# Exploring a nanobody interface on a bS18 acetyltransferase

The target was [ribosomal protein bS18]-alanine N-acetyltransferase from Streptosporangiales, or possibly one domain of it.

Target sequence: MTEGDLPAIMAIERATFPYDAWSEGMMRGELAEQPRTRHYVVALVDEVIVGYAGMAAAADQADVQTIAVLQAHQGTGVGGAMLAELLREARRRCAREIFLEVRDDNPRARGVYEHFGFEEIGIRRRYYDDGTDAIMMRKKLDG

Starting nanobody, numbered sequentially along the chain: EVQLVESGGGLVQAGGSLRLSCVASGISIKDLLLAWYRQPPGNERDWVATIFRRVKLYADSVKGRFTVSRDNAKNTLYLQMNSLEPEDTATYYCWDHNNKIWGQGTLVTVSS

Predicted complex (target, then binder):
Amino acid sequence: MTEGDLPAIMAIERATFPYDAWSEGMMRGELAEQPRTRHYVVALVDEVIVGYAGMAAAADQADVQTIAVLQAHQGTGVGGAMLAELLREARRRCAREIFLEVRDDNPRARGVYEHFGFEEIGIRRRYYDDGTDAIMMRKKLDG
Amino acid sequence: EVQLVESGGGLVQAGGSLRLSCVASGISIKDLLLAWYRQPPGNERDWVATIFRRVKLYADSVKGRFTVSRDNAKNTLYLQMNSLEPEDTATYYCWDHNNKIWGQGTLVTVSS
Repeated sequence: MTEGDLPAIMAIERATFPYDAWSEGMMRGELAEQPRTRHYVVALVDEVIVGYAGMAAAADQADVQTIAVLQAHQGTGVGGAMLAELLREARRRCAREIFLEVRDDNPRARGVYEHFGFEEIGIRRRYYDDGTDAIMMRKKLDG
Repeated sequence: EVQLVESGGGLVQAGGSLRLSCVASGISIKDLLLAWYRQPPGNERDWVATIFRRVKLYADSVKGRFTVSRDNAKNTLYLQMNSLEPEDTATYYCWDHNNKIWGQGTLVTVSS
């Protein structure tokens, strides 16, 4: 993900997270930390950006900061391809575990994370702006 | 049984182009999550590009210069490398994420 991607990224962010969209300033803040503590990728279909994802890594931990896929491209492997790259990079940075939050009302995304070896470790009540709970998930990366 | 064999590496001047090939045998690549990695001399393997069906991801360092593609009829993964720079010098590997298999690698040397 580069500065030139921001117009497309912000369009996807606003479409995907109508209640919880990051500002352009927050997204620029993430890019400013690349590669030191951040790793962000974009997914292309027919040379068009259809999704993006990123992680933060510090010490022996990583966190999936965001993962977004245009609705028309969901269920086609875009999210999984991006997640596979984030996990590879987390291991390369010697992270021992990686964390994420997922909406309680999004069982499809939870199923994808479980397939990649994430396990539920807790719940944060009314975490999102619309009052939806967050499911906290973790994957161990040792080995 | 399942094997990946890279080819197309060589010596090229800065600004030049090369196309790498990765031929798979023993399995169809059609639904595999495939990637290119590179290992510069004395360094770790770095991610270059990923392809899954029509989905493509690129490292920022190669975006706009490199293109990953596949030909399912030839069971072959490609990496088209344009506008090569000396820092692109590395051994290039293809990776099959589903079967956890590396190719043997092909050396690319970019001279200034």

All structures and binding outcomes described here came from computation, and none was measured.

## CDR2 and CDR1 against the target's strand and helix

The first variant changed R to Y at position 54, in the binder's CDR2, and predicted affinity fell sharply. R54 had rested against the target's V45 and formed a salt bridge with D46 in the adjoining loop. With tyrosine, no reliable binding pose emerged. A neutral ring cannot replace that charge pairing, which may explain the loss.

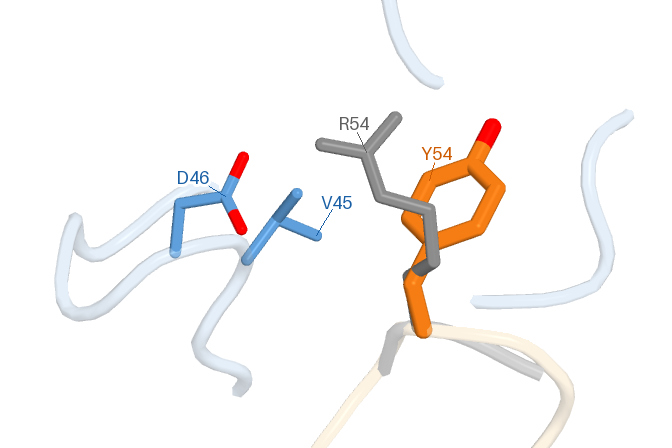
R to Y at position 54 beside the target's V45 and D46, with the old side chain in gray, the new one in orange and target residues in blue. Only one of the repeated predictions is pictured each time, with dashes for its possible hydrogen bonds; the description keeps to bonds found in a majority of the models.

Next came L to R at position 33, in CDR1, together with R to I at position 54. The pair was predicted to weaken binding greatly relative to the starting design, still the current lead. The binder's L33 had sat against A81 on a target helix, so this variant put a charge at a nonpolar contact while removing the one that paired with D46. Its placement on the target was uncertain, and either substitution could have been responsible.

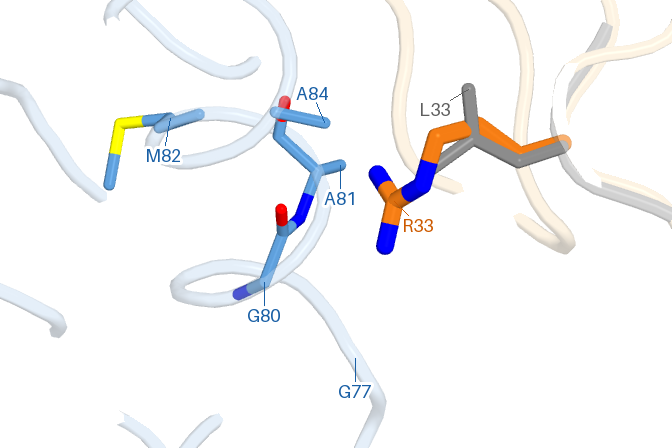
L to R at position 33, overlaid on the earlier design's pose, with the target's G77, G80, A81, M82 and A84.

With K to V at position 56, in CDR2, the modelled interface deteriorated badly. The binder's K56 had made a backbone-to-backbone hydrogen bond with L44 on a target strand, and the valine variant had no dependable pose. Valine can make the same backbone bond, so the contacts did not explain the result.

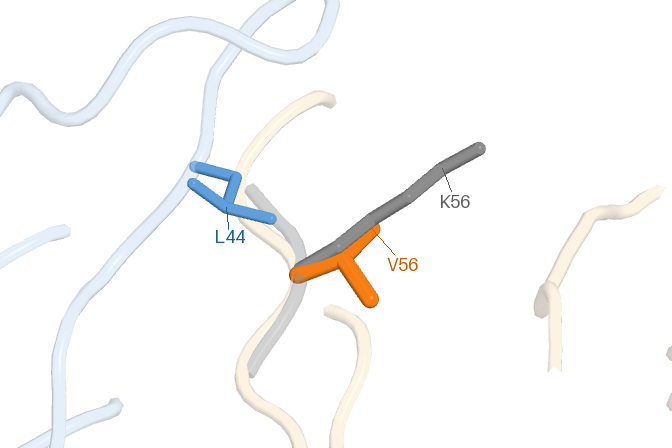
K to V at position 56 near the target's L44, overlaid on the earlier design's pose.

Changing L to F at position 57, also in CDR2, caused a large decrease in predicted affinity. The leucine had nestled among the target's V41 and A43, on the strand, and A81 and M82, on the helix. Phenylalanine is hydrophobic too, but the variant could not be placed with confidence. Its rigid ring was probably too bulky for this pocket.

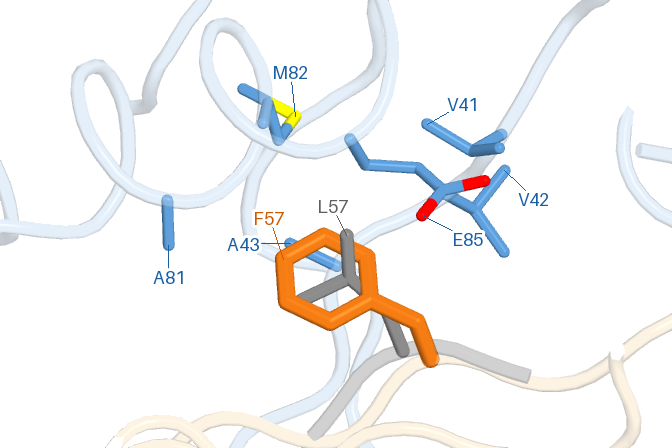
L to F at position 57 among the target's V41, A43, A81 and M82.

Predicted affinity held about level with L to I at position 57. Isoleucine touched the same target residues, V41, A43, A81 and M82, suggesting that the pocket accepted an aliphatic side chain of this size with either branching pattern. The current lead kept its leucine.

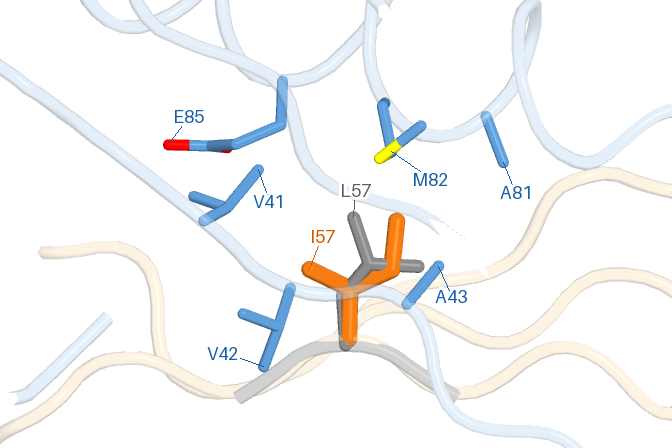
L to I at position 57 among the target's V41, A43, A81 and M82.

On its own, L to R at position 33 lowered predicted affinity. Where leucine had met the target's A81, arginine lay against A84, a turn further along the helix, and alanine offers a charge nothing to pair with. This variant retained a pose, which suggested that the isoleucine at position 54 had added to the damage in the earlier pair.

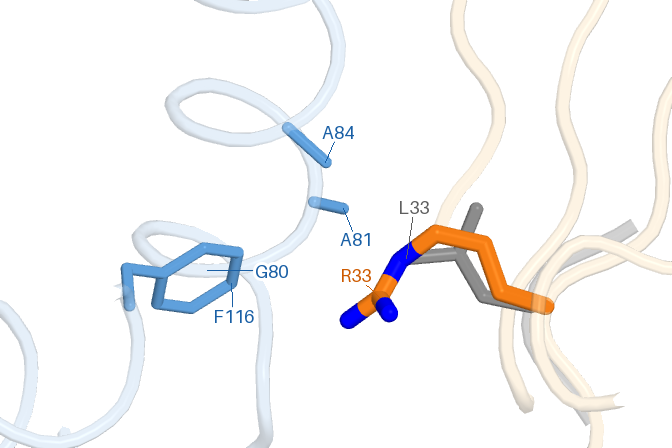
L to R at position 33 beside the target's G80, A81, A84 and F116.

## CDR3 and the CDR2 loop

A variant combining R to K at position 54 with H to D at position 97, in CDR3, was predicted to strengthen binding greatly. In this model the binder's K54 only brushed the target's L44 and V45, without arginine's salt bridge to D46. H97 had grazed the target's A84, and D97 lightly touched both A84 and R88.

Such faint contacts hardly accounted for so large a gain. A negative charge near the target's R88 may have helped, but neither substitution was tested alone. Both were carried forward in what became the current lead.

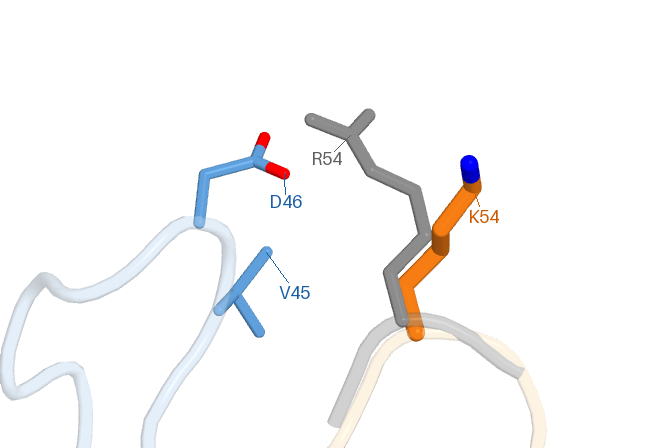
R to K at position 54 beside the target's V45 and D46.

On that background, V to L at position 55, in CDR2, made predicted affinity fall steeply. Valine had packed against the target's V78, and leucine reached A43 as well. The extra contact may have reflected crowding, since A43 also lined the pocket holding the binder's L57. Valine stayed.

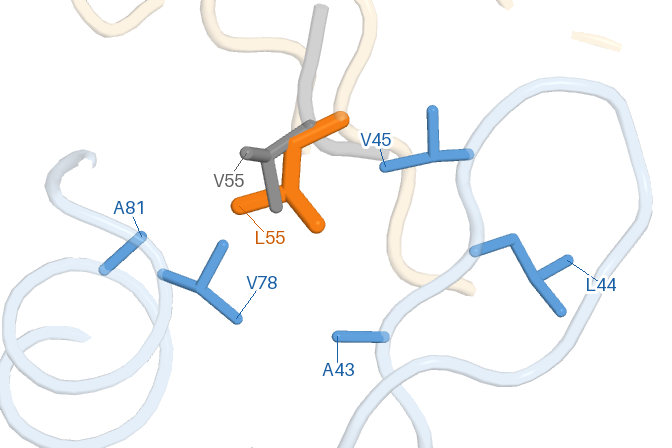
V to L at position 55 with the target's A43, L44, V45, V78 and A81.

The modelled interface was essentially unchanged by F to L at position 52, another CDR2 site. Phenylalanine had lain over the target's G77, where the lack of a side chain leaves the backbone exposed. Leucine covered G77 and also met A81, so an aromatic ring appeared to be optional. With no clear gain, the current lead retained F52.

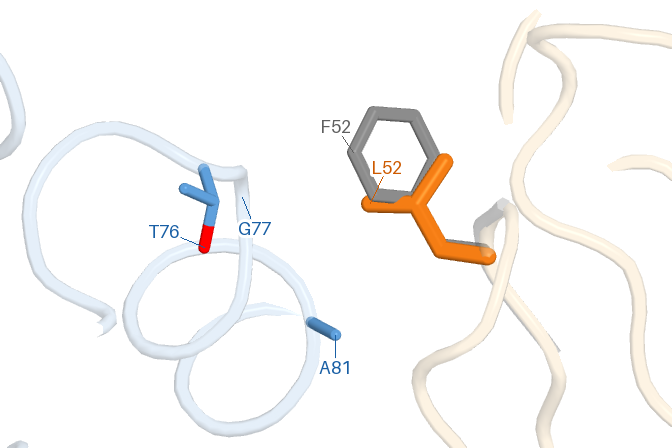
F to L at position 52 near the target's T76, G77 and A81.

Predicted affinity rose with W to E at position 95, in CDR3. Tryptophan had packed against the target's R88, whereas glutamate made no persistent contact with the target. The hydrogen bond from the binder's framework residue Y37 to R88 also disappeared.

The direct contacts therefore did not explain the improvement. One possibility is that a second acidic residue in CDR3 suited the positive charge of the target's R88 and R92, since electrostatic attraction can act without touching. This variant became the current lead, carrying K54, E95 and D97.

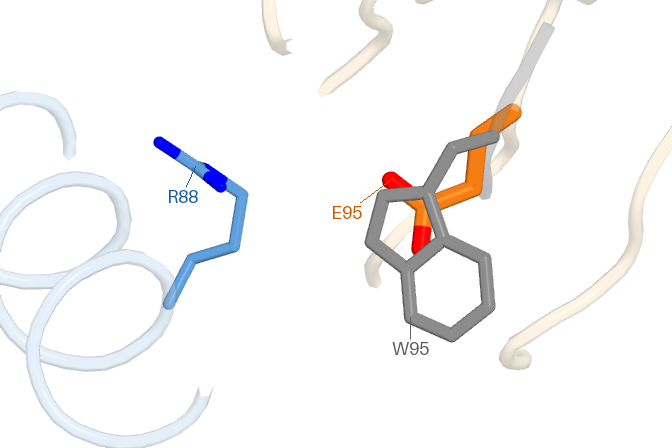
W to E at position 95 beside the target's R88.

## The hydrophobic pocket and its rim

Substituting L to R at position 57 was predicted to weaken binding severely. Leucine's fit against the target's V41, A43, A81 and M82 gave way to a model with no trustworthy pose. Burying a long, charged side chain among nonpolar ones is costly, and both size and charge probably counted against arginine.

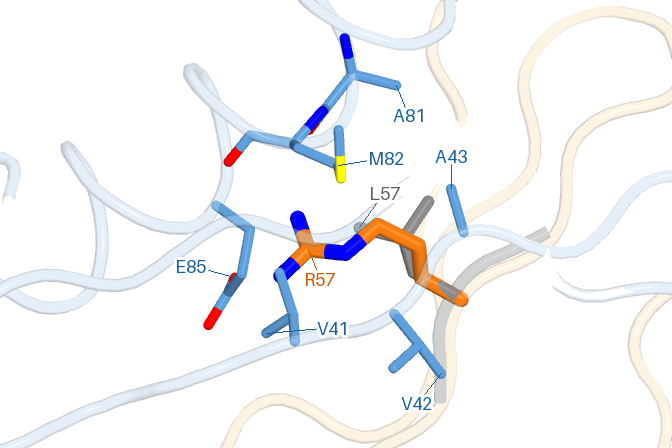
L to R at position 57, overlaid on the earlier design's pose, among the target's V41, A43, A81 and M82.

After F to S at position 52, predicted affinity decreased. Serine lost phenylalanine's contact with the target's G77 and only skimmed A81. Small and polar, it seemed unable to cover the surface that phenylalanine and leucine had both reached.

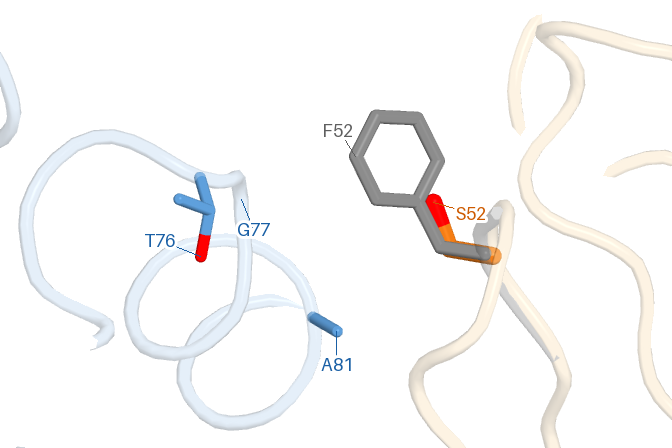
F to S at position 52 near the target's T76, G77 and A81.

The modelled interface deteriorated when L to F at position 33 was paired with K to R at position 56. The binder's F33 spread beyond leucine's contact with A81 to the target's G80, A84 and F116. R56 preserved the backbone hydrogen bond with the target's L44, and the binder's Y37 regained its hydrogen bond to R88. These added contacts left the decline unexplained, and it could not be assigned to either substitution.

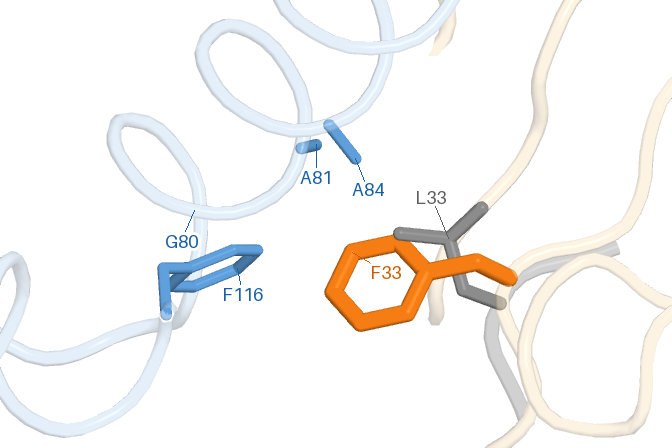
L to F at position 33 beside the target's G80, A81, A84 and F116.

## CDR2 along the target's loops

Two neighbouring CDR2 substitutions, F to V at position 52 and R to K at position 53, together decreased predicted affinity. Valine left the target's G77 and made only glancing contact with A81, while lysine did not maintain arginine's faint touch on T76. The binder's L33 also lost its packing against A81. Thinner coverage of this patch was a plausible cause, though the two effects could not be separated.

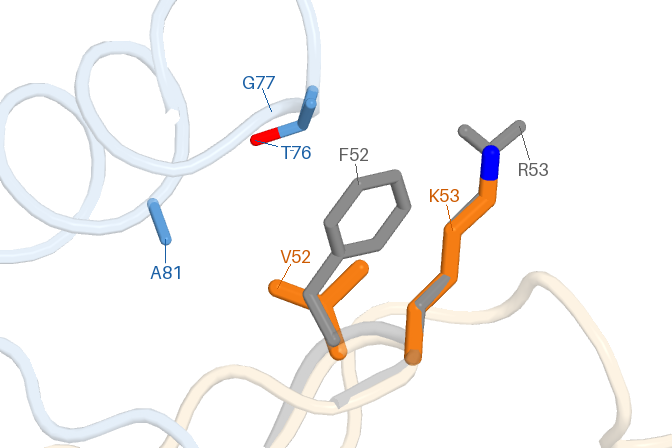
F to V at position 52 and R to K at position 53 near the target's T76, G77 and A81.

Combining R to N at position 53 with K to F at position 56 was predicted to weaken binding. Asparagine had no lasting contact where arginine had grazed the target's T76, and F56 kept the backbone hydrogen bond to the target's L44. The contacts changed too little to give a clear explanation. Both substitutions removed a positive charge, which might have mattered near the target's acidic D46 and E47.

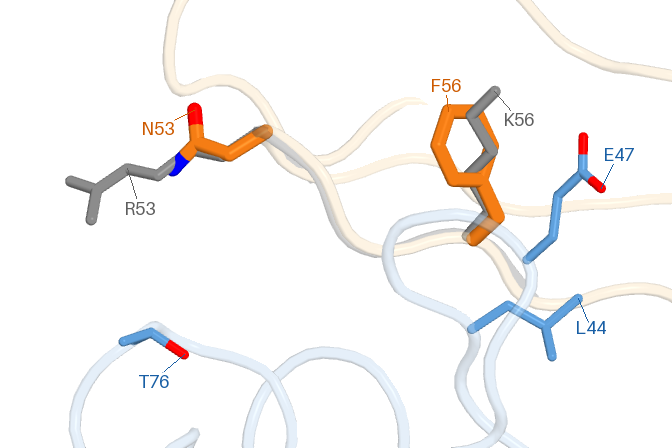
K to F at position 56 and R to N at position 53 with the target's L44, E47 and T76.

Predicted affinity also fell for F to N at position 52 with R to T at position 53. The binder's N52 formed a hydrogen bond to the backbone of the target's G77 in place of phenylalanine's packing, and T53 lost the light contact with T76. An exposed hydrogen bond competes with water and may be a poor trade for nonpolar coverage, although the threonine could have contributed too.

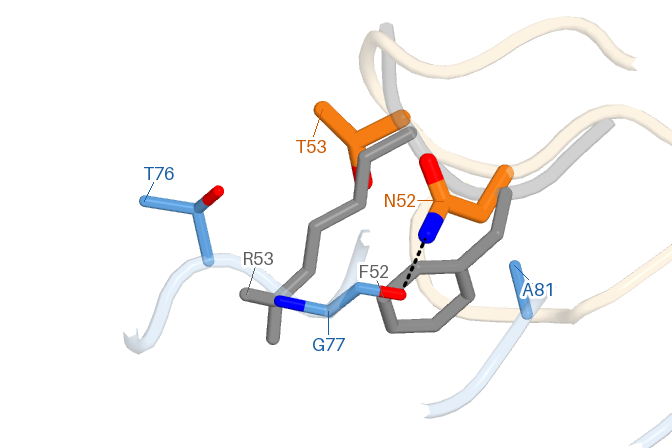
F to N at position 52 and R to T at position 53 near the target's T76, G77 and A81.

With F to I at position 52, the modelled interface deteriorated markedly. Isoleucine gave up the contact with the target's G77 and scarcely reached A81, and the binder's L33 lost its own contact with A81. The valine-containing variant had shown the same pattern. Since leucine had been tolerated on an earlier lead, shape seemed to matter: isoleucine and valine both branch next to the backbone, which may have disturbed the local fit.

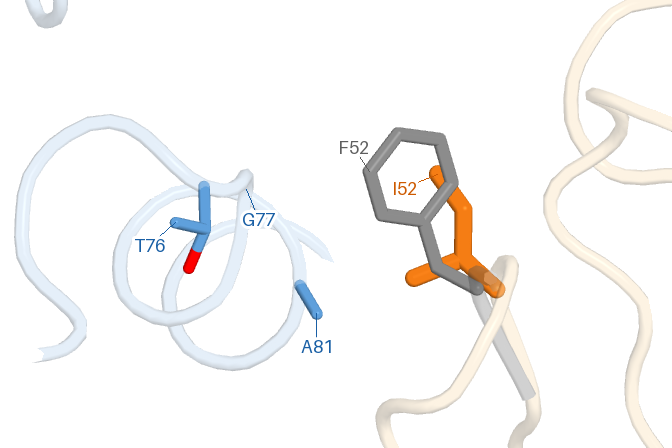
F to I at position 52 near the target's T76, G77 and A81.

The substitution K to Y at position 54 lowered predicted affinity. In the model of the current lead, the binder's K54 formed a salt bridge with the target's D46, and tyrosine exchanged this for packing against V45. The penalty was milder than tyrosine had incurred in the starting design, but both results pointed to a preference for positive charge here.

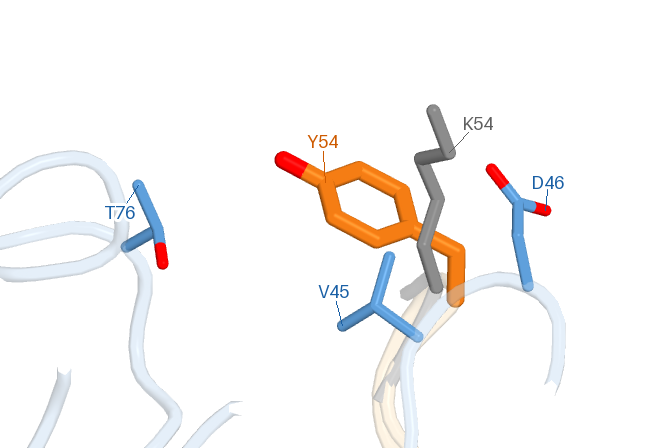
K to Y at position 54 beside the target's V45, D46 and T76.

## What the target wants from a binder

The best design overall carried R to K at position 54, W to E at position 95 and H to D at position 97. Its predicted affinity was far higher than that of the starting nanobody, and its interface was modelled with confidence.

Final sequence: EVQLVESGGGLVQAGGSLRLSCVASGISIKDLLLAWYRQPPGNERDWVATIFRKVKLYADSVKGRFTVSRDNAKNTLYLQMNSLEPEDTATYYCEDDNNKIWGQGTLVTVSS

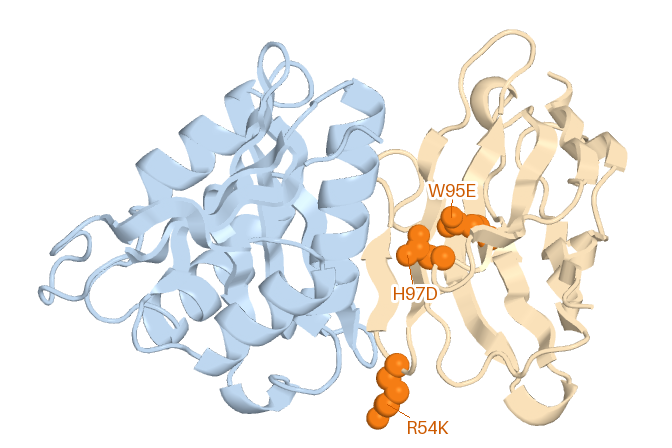
The whole final complex, with the target in pale blue, the binder in pale orange and the side chains that differ from the start as orange spheres.

The predictions favor an interface built around CDR2, with closely fitted hydrophobic side chains. Position 57 wants leucine or isoleucine for the target's V41, A43, A81 and M82 pocket. Valine suits position 55 against V78, phenylalanine or leucine suits position 52 over G77, and leucine suits position 33 against A81. Lysine is the best-supported choice at position 56, whose backbone bonds to the target's L44.

Around that core, the predictions favor complementary charges: a basic residue at position 54 for the target's D46, and acidic CDR3 residues near R88. The gain from E95 was seen in isolation, while K54 and D97 entered only as a pair.

Other binder residues supported the final model but were never varied. Y58 lay against the target's L44, Y37 against R88, and W47 against V41, E85 and R88. The binder's E44 and K63 formed salt bridges with the target's R92 and D5, respectively, and its D60 bonded to the backbone of the target's M1 while touching T2.

The predictions argue against phenylalanine or arginine at position 57, leucine at 55, valine at 56, tyrosine at 54 and arginine at 33. They also disfavor serine or isoleucine at 52 and, less certainly, valine or asparagine. On this target, fit and charge appeared to be better guides than added contact.